# Design review: a minibinder for a Vogesella CZB domain-containing protein

The binder covered a mostly helical surface on its target, a CZB domain-containing protein from Vogesella. Two stretches of the target chain met there, presenting aromatic and aliphatic side chains among serines and charged residues. All structures and binding outcomes described here were computed, and none was measured in a laboratory.

Target sequence: MAKAITAGTNASFMEVVKLDHVVYKMEIYKAFIGYHTLDAGQLSNHTHCRLGKWYYEGRGHQQCRDQTSYGQLEAPHARVHESGKAALQAFYAADYSAASQALATMEQSSEEVMGLLDRLVHLSH

Starting binder, 63 residues: MKAEIVKYLLGLLKAQQEKPLSSSEQKEAQNLIQFAKEILENDIDGEEEFIEKAKEYLKRNNQ

Co-folded model of the target and the binder:
């Protein structure tokens, strides 16, 4: 019973984390079209978002450390946040070539993260 | 979807920086940029139309 509740909570948590990263990317896109001004220094790094807290200090660290997908998660997750900041900084510097390259990296890394999160949910069943 | 619109928006902004554009080329780029903004801000249809037109513009003016 306790394990089934924990597994269900983990699956729901993974959906929330995916949504967090969709929202993260959307805020960057809104800045590019002038909908708002977004300070790159205010974007979270990968250790302070909800996934990062789960990974380094939370139940992911405690319960999932021995899974291959868990070990593979850190690098692309860091790249999402690093490239998102880089894209925004390049955009505000009017370096649209660098912004485009950083955006492509952010999107590719985001796809890697989403796939790894799906595998983590799958393996827990 | 939205990422692809933003990719071409950045391409249009880059094209405007890199070389002088005629008045008609500049107006066409500005109209496409505005179209992208309306799609993203107002969630209206037009993504495929925008992308096709932006690709065609960039091919004519950047290739």
């Amino acid at each position: 019973m306790a394990k089934a509740i924990t597994a269900g909570t983990n699956a729901s948590f993974m959906e929330v984390v995916k949504l967090d990263h969709v929202v993260y990317k959307m805020e960057i896109y809104k800045a590019f079209i002038g909908y708002h001004t977004l300070d790159a220094g205010q974007l979270s790094n990968h250790t302070h978002c909800r996934l990062g807290k789960w990974y380094y200090e939370g139940r992911g660290h405690q319960q999932c450390r021995d899974q291959t997908s868990y070990g593979q998660l850190e690098a692309p997750h860091a790249r999402v946040h690093e490239s998102g900041k880089a894209a925004l900084q390049a955009f505000y510097a009017a370096d649209y070539s660098a912004a485009s390259q950083a955006l492509a990296t952010m999107e590719q890394s985001s796809e890697e993260v989403m796939g790894l999160l799906d595998r983590l949910v799958h393996l827990s069943h | 979807m939205k990422a692809e619109i933003v990719k071409y928006l950045l391409g249009l902004l880059k094209a405007q920086q890199e070389k002088p554009l005629s008045s008609s080329e500049q107006k066409e780029a500005q109209n496409l940029i505005q179209f992208a903004k309306e799609i993203l801000e107002n969630d209206i249809d037009g993504e495929e139309e925008f992308i096709e037109k932006a690709k065609e513009y960039l091919k004519r003016n950047n290739q």

In the starting model, the binder's first helix ran across this surface. Its K2 lay against target M26, A3 against target E107, and V6 against target Y29, F32 and L103. Further along, binder L10 sat among target F32, F91, A99 and S100, while binder L13, K14 and Q17 covered the region of target A94, Y96 and S97. From the second helix, binder K37, L40 and E41 converged on target I33. Each round mutated the working design, meaning the best binder up to that point, and was compared with it.

## 1. L40F and E41L

In the predictions, L40F with E41L appeared to boost binding. Both second-helix positions had touched only target I33. Binder F40 kept that contact and extended to target M26, Y29 and K30, while binder L41 added target Y35. Binder L9 also came against target I33. A broad ring and a leucine in place of a charge probably covered this largely nonpolar patch better, though their contributions were not separated. Both mutations were carried forward.

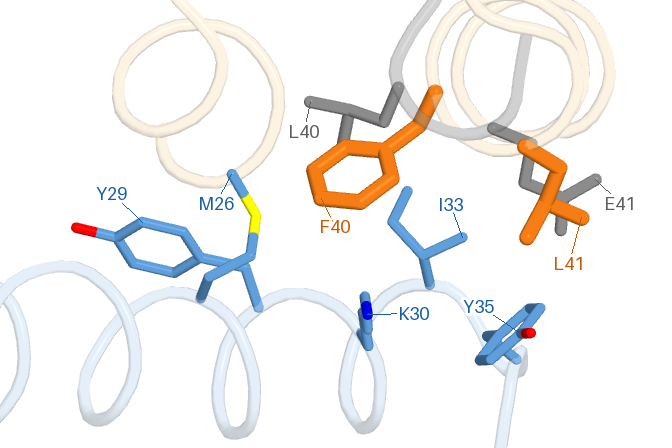
L40F and E41L beside target M26, Y29, K30, I33 and Y35, with old side chains in gray, new ones in orange and target residues in blue. Dashes in these pictures mark polar contacts in a single prediction; the text follows the consensus of the predictions, so the two can differ.

## 2. L10M

The L10M variant's affinity was estimated to be lower than that of the working design. Methionine, midway along the first helix, still met target F32, F91 and A99 but lost leucine's contact with target S100. The branched leucine may have filled this space more snugly than a longer, more flexible chain. L10 was retained.

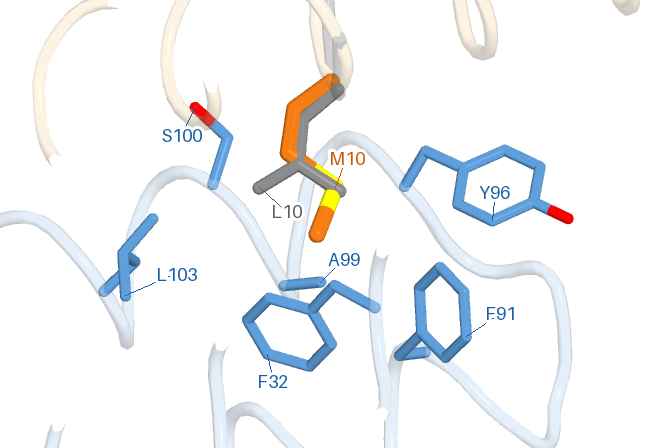
L10M among target F32, F91, Y96, A99, S100 and L103.

## 3. K2I and L41I

After K2I and L41I, predicted binding was worse than that of the working design. Binder K2 had rested on target M26, and binder L41 on target I33 and Y35. The variant could not be placed reliably, so its contacts were unknown. Isoleucine branches close to the backbone and suits helices less well than lysine or leucine, which might have mattered at either site. Neither mutation was kept.

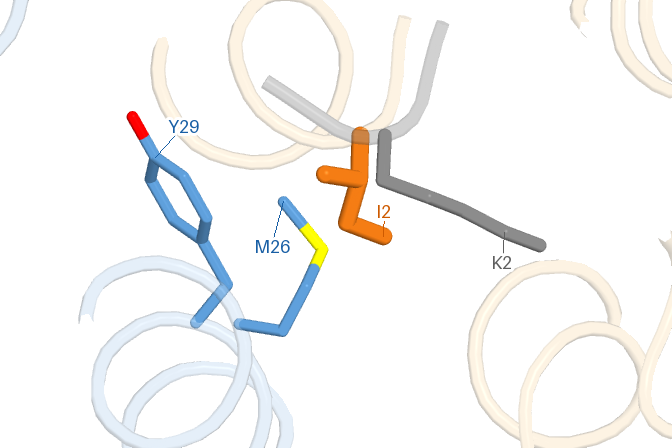
K2I near target M26 and Y29.

## 4. Q17L and F40S

Introduced together, Q17L and F40S gave a severely compromised computed affinity. Binder Q17 had hydrogen-bonded to the backbone of target A94 and leaned on target Y96, while binder F40 had spanned target M26, Y29, K30 and I33. No dependable bound structure emerged. Leucine's side chain cannot form hydrogen bonds and serine is much too small to replace a phenyl ring, so either mutation could have been costly. Both were discarded.

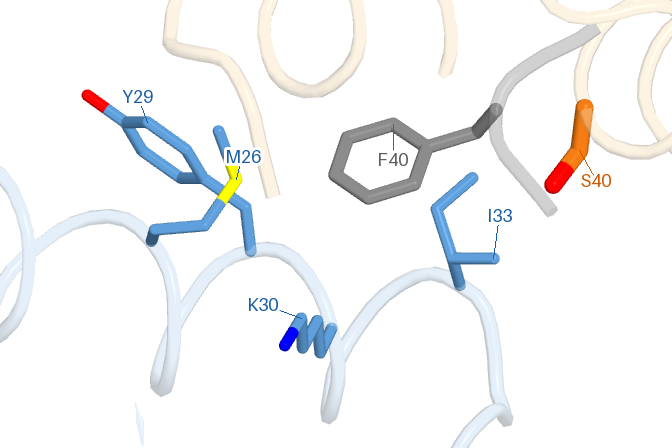
F40S, superimposed on the earlier design's pose, with target M26, Y29, K30 and I33.

## 5. V6M

V6M seemed to leave modelled affinity higher. In the working design, this first-helix valine had touched target Y29 and F32. Methionine held both and also reached target I33, although binder A3 lost a contact with target Y29. The longer, pliable side chain probably followed the hydrophobic surface better than the short valine. M6 joined the working design.

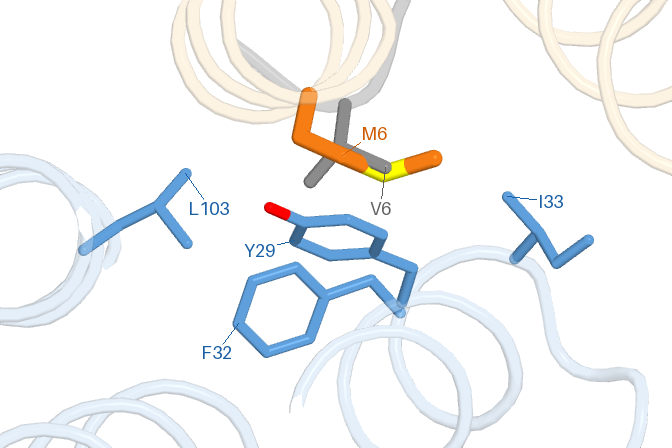
V6M with target Y29, F32, I33 and L103.

## 6. A3V and M6A

According to the calculations, A3V with M6A appeared to weaken binding greatly. Binder V3 added target Y29 to the existing contact with target E107, but binder A6 retained only target Y29, giving up F32 and I33. The packing lost at position 6 was the likelier cause, in line with the previous round, though harm from V3 could not be excluded. The working design kept A3 and M6.

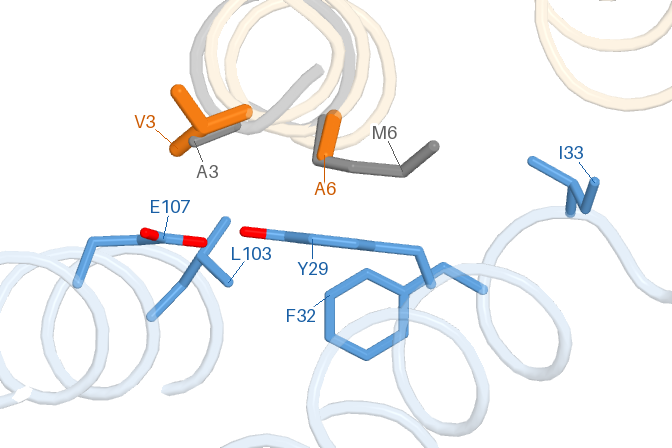
M6A and A3V alongside target Y29, F32, I33, L103 and E107.

## 7. K7Q and L13K

The affinity of the variant carrying K7Q and L13K was estimated to exceed that of the working design. On the first helix, K7 had only grazed target L103. Glutamine settled against target S100 and L103 and hydrogen-bonded to both the backbone and the side chain of S100. Binder K13 kept leucine's contact with target Y96 and added target F91.

An amide pairs well with a serine hydroxyl, and lysine's long hydrocarbon stem can lie along aromatic rings. Either feature could have produced the gain, and both mutations were adopted.

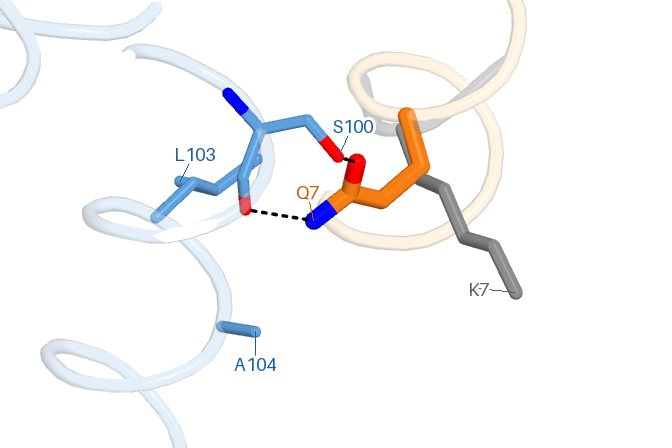
K7Q next to target S100, L103 and A104.

## 8. M1S and Q17R

With M1S and Q17R, modelled binding was better than that of the working design. Binder position 1 had no lasting contact with the target before or after. Late in the first helix, R17 preserved the hydrogen bond to the backbone of target A94 and the contact with target Y96, and now also packed against A94. Arginine's reach and hydrogen-bond donors plausibly suited this target loop, but its effect was not isolated from that of M1S. Both went forward.

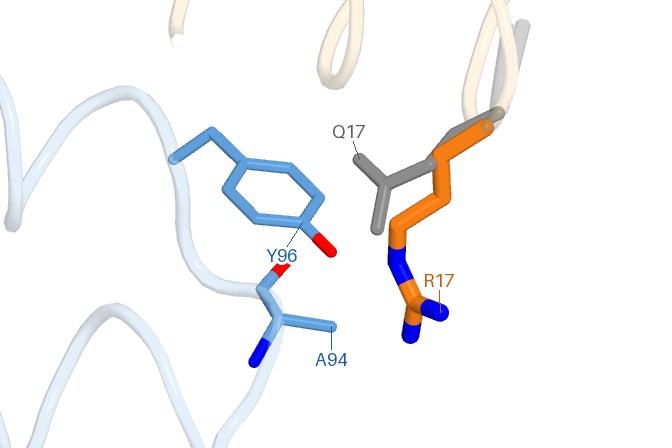
Q17R with target A94 and Y96.

## 9. K19I

Introduced into the binder, K19I gave a sharply reduced predicted affinity. K19 lay in a binder loop without persistent target contacts, and the variant's position on the target was uncertain, so the contacts did not explain the loss. A hydrophobic, branched residue may have disturbed the loop between the helices. K19 stayed.

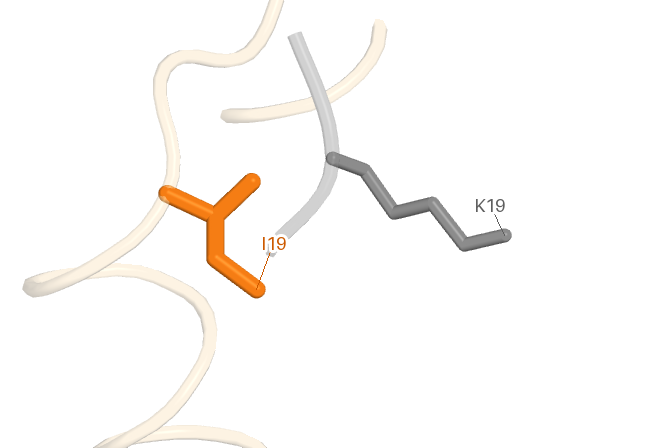
K19I, superimposed on the earlier design's pose, with no target residue near enough to draw.

## 10. K2I and I44P

K2I with I44P seemed to leave computed affinity far lower. Binder K2 had touched target M26, whereas binder I44 sat in a loop and did not steadily engage the target. The model offered no trustworthy arrangement of the new complex. Proline's restricted backbone might have strained the loop, or isoleucine might have been unsuitable at position 2. The pair was dropped.

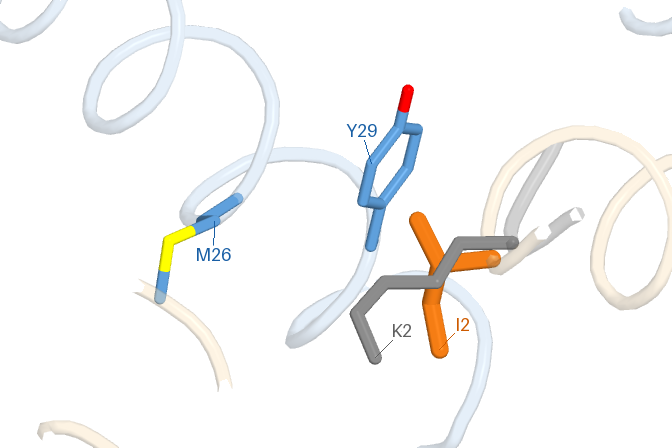
K2I beside target M26 and Y29.

## 11. N62S

In the predictions, N62S appeared to be neutral for binding. Neither asparagine nor serine made a stable target contact from this position near the binder's C-terminus, so one small polar residue presumably served as well as another. The working design was unchanged.

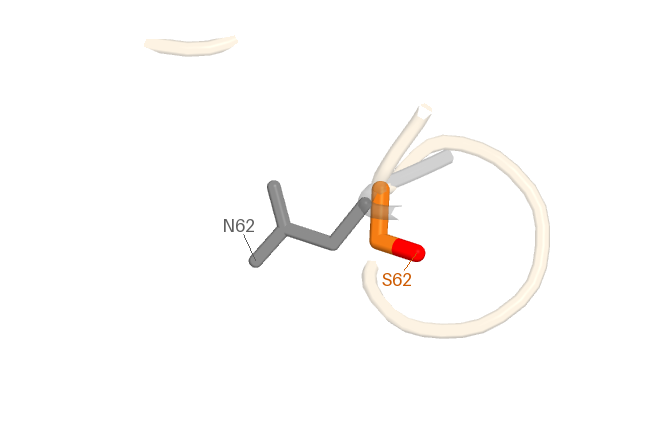
N62S, with no target residue close enough to show.

## 12. Q26R and Q30E

With Q26R and Q30E, affinity was estimated to be close to that of the working design. These positions on the binder's second helix had no sustained target contact in either version. Arginine and glutamate both sit comfortably in helices, which may explain why the added charges were tolerated. They were not carried forward.

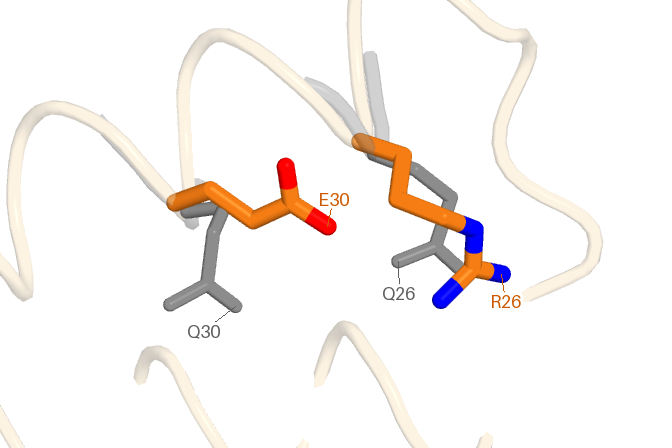
Binder mutations Q26R and Q30E, with no target residue within drawing range.

## 13. K2I and N42Y

After K2I and N42Y, predicted binding was far worse than that of the working design. Binder I2 touched target Y29 as well as M26, while position 42 on the second helix remained without a steady partner. Elsewhere, binder A36 gained target I33 and binder K37 gained target Y35. However, binder K14 lost its contact with target Y96 and its hydrogen bond to target S97, and binder R17 no longer packed against target A94.

This pattern suggested a shift that favored one end of the interface at the expense of the other, though neither mutation could be singled out. Both were rejected.

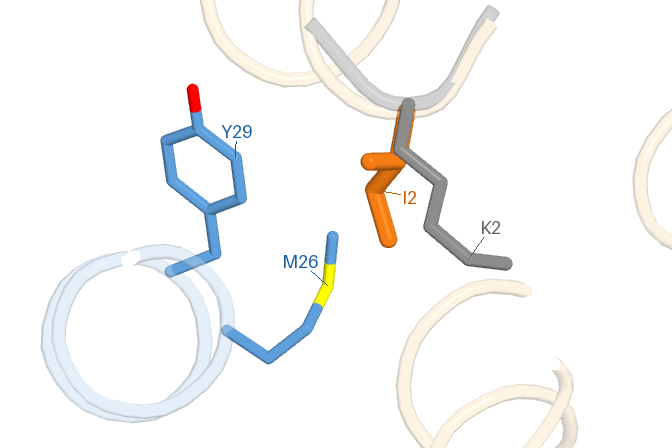
K2I shown with target M26 and Y29.

## 14. R17Y and K37L

Introduced as a pair, R17Y and K37L gave a much poorer modelled affinity. Binder Y17 still lay against target A94 and Y96 but lacked the hydrogen bond to the A94 backbone. Binder K37 had both packed against target I33 and hydrogen-bonded to its backbone, whereas leucine scarcely reached it. Losing these polar anchors probably accounted for the decline, in unknown shares. R17 and K37 were kept.

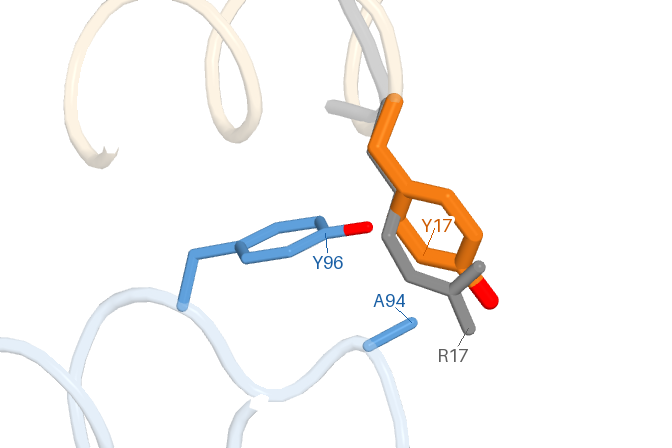
R17Y next to target A94 and Y96.

## 15. Q7L and K14N

Q7L with K14N seemed to leave predicted affinity much lower. Binder Q7 had hydrogen-bonded to target S100, and binder K14 had bonded to target S97 while lying along target Y96. The variant's binding mode was unresolved. Leucine could not have reproduced glutamine's side-chain bonds, and asparagine may have been too short to stand in for lysine. Neither mutation was adopted.

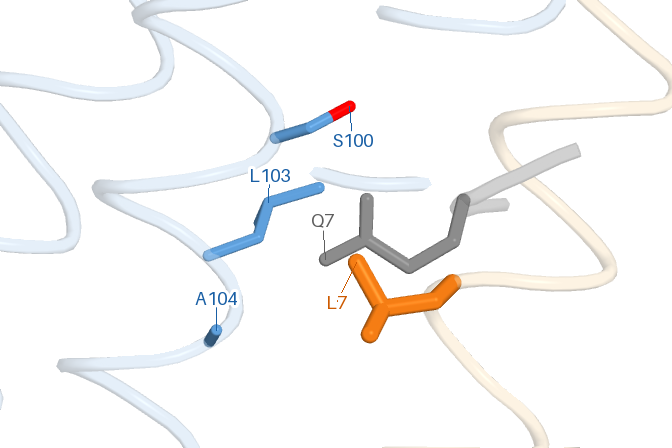
Q7L with target S100, L103 and A104.

## 16. A15V

According to the calculations, A15V appeared to make little difference to binding. Although it lay on the first helix between interface residues, position 15 had no consistent target contact as alanine or valine. The extra bulk apparently found nothing on the target to engage, and A15 remained.

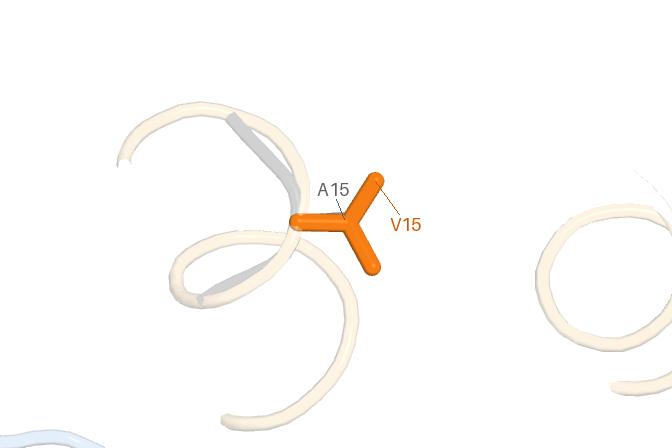
A15V, with no target residue near enough to include.

## 17. K13I and K37M

The variant with K13I and K37M had an estimated affinity far below that of the working design. Binder K13 had lain against target F91 and Y96, and binder K37 had bonded to the backbone of target I33. The new complex was too uncertain for contacts to be assigned. Methionine resembles lysine's stem but lacks its donor group, and isoleucine may have fitted the aromatic pair poorly. Both lysines were retained.

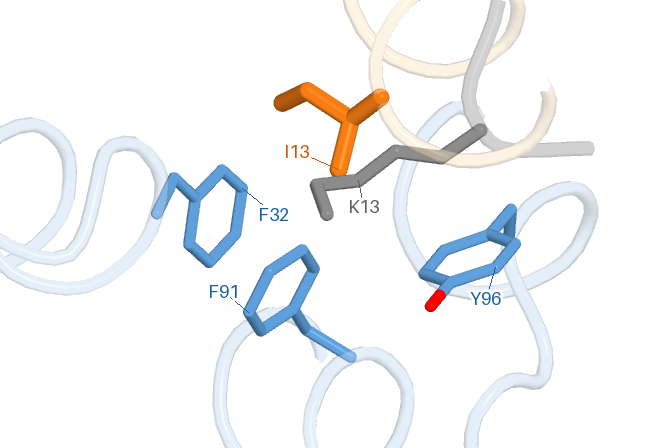
K13I near target F32, F91 and Y96.

## The resulting design

The best design overall was the one established in round 8, carrying M1S, V6M, K7Q, L13K, Q17R, L40F and E41L. It was predicted to bind far better than the starting binder, and its interface was modelled with confidence.

Final sequence: SKAEIMQYLLGLKKAQREKPLSSSEQKEAQNLIQFAKEIFLNDIDGEEEFIEKAKEYLKRNNQ

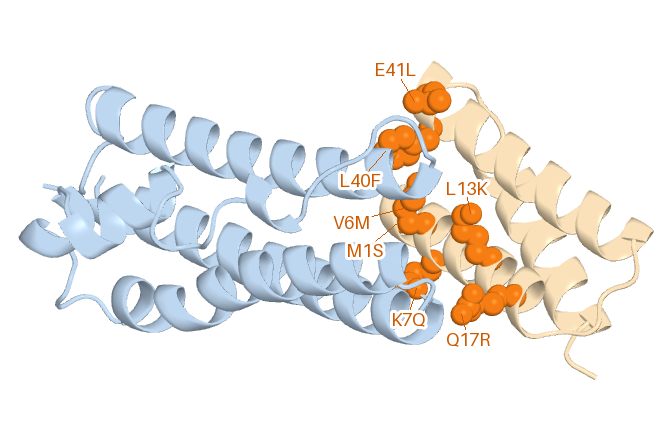
The whole final complex, with the target in pale blue, the binder in pale orange and side chains that differ from the start as orange spheres.

## What this target wants from a binder

The predictions favored substantial hydrophobic side chains around target Y29, F32 and I33: methionine at binder position 6, leucine at 10, phenylalanine at 40 and leucine at 41. Positions 6 and 10 had the clearest evidence, from single mutations. Shape seemed to matter, since methionine helped at the first and hurt at the second.

Around that patch, the predictions favored long polar side chains. Binder Q7 hydrogen-bonded to target S100, binder K14 to target S97, and binder R17 and K37 to the backbones of target A94 and I33 respectively, while binder K13 lay along target F91 and Y96. These preferences came from paired mutations and were individually less certain.

The predictions argued against shrinking binder positions 6 or 40, trading the polar contacts for hydrophobic ones, or placing isoleucine at loop position 19. Every variant containing K2I also fared worse, although that mutation was never tested alone. The substitutions tried at binder positions 15, 26, 30 and 62 were tolerated but offered no predicted gain in binding.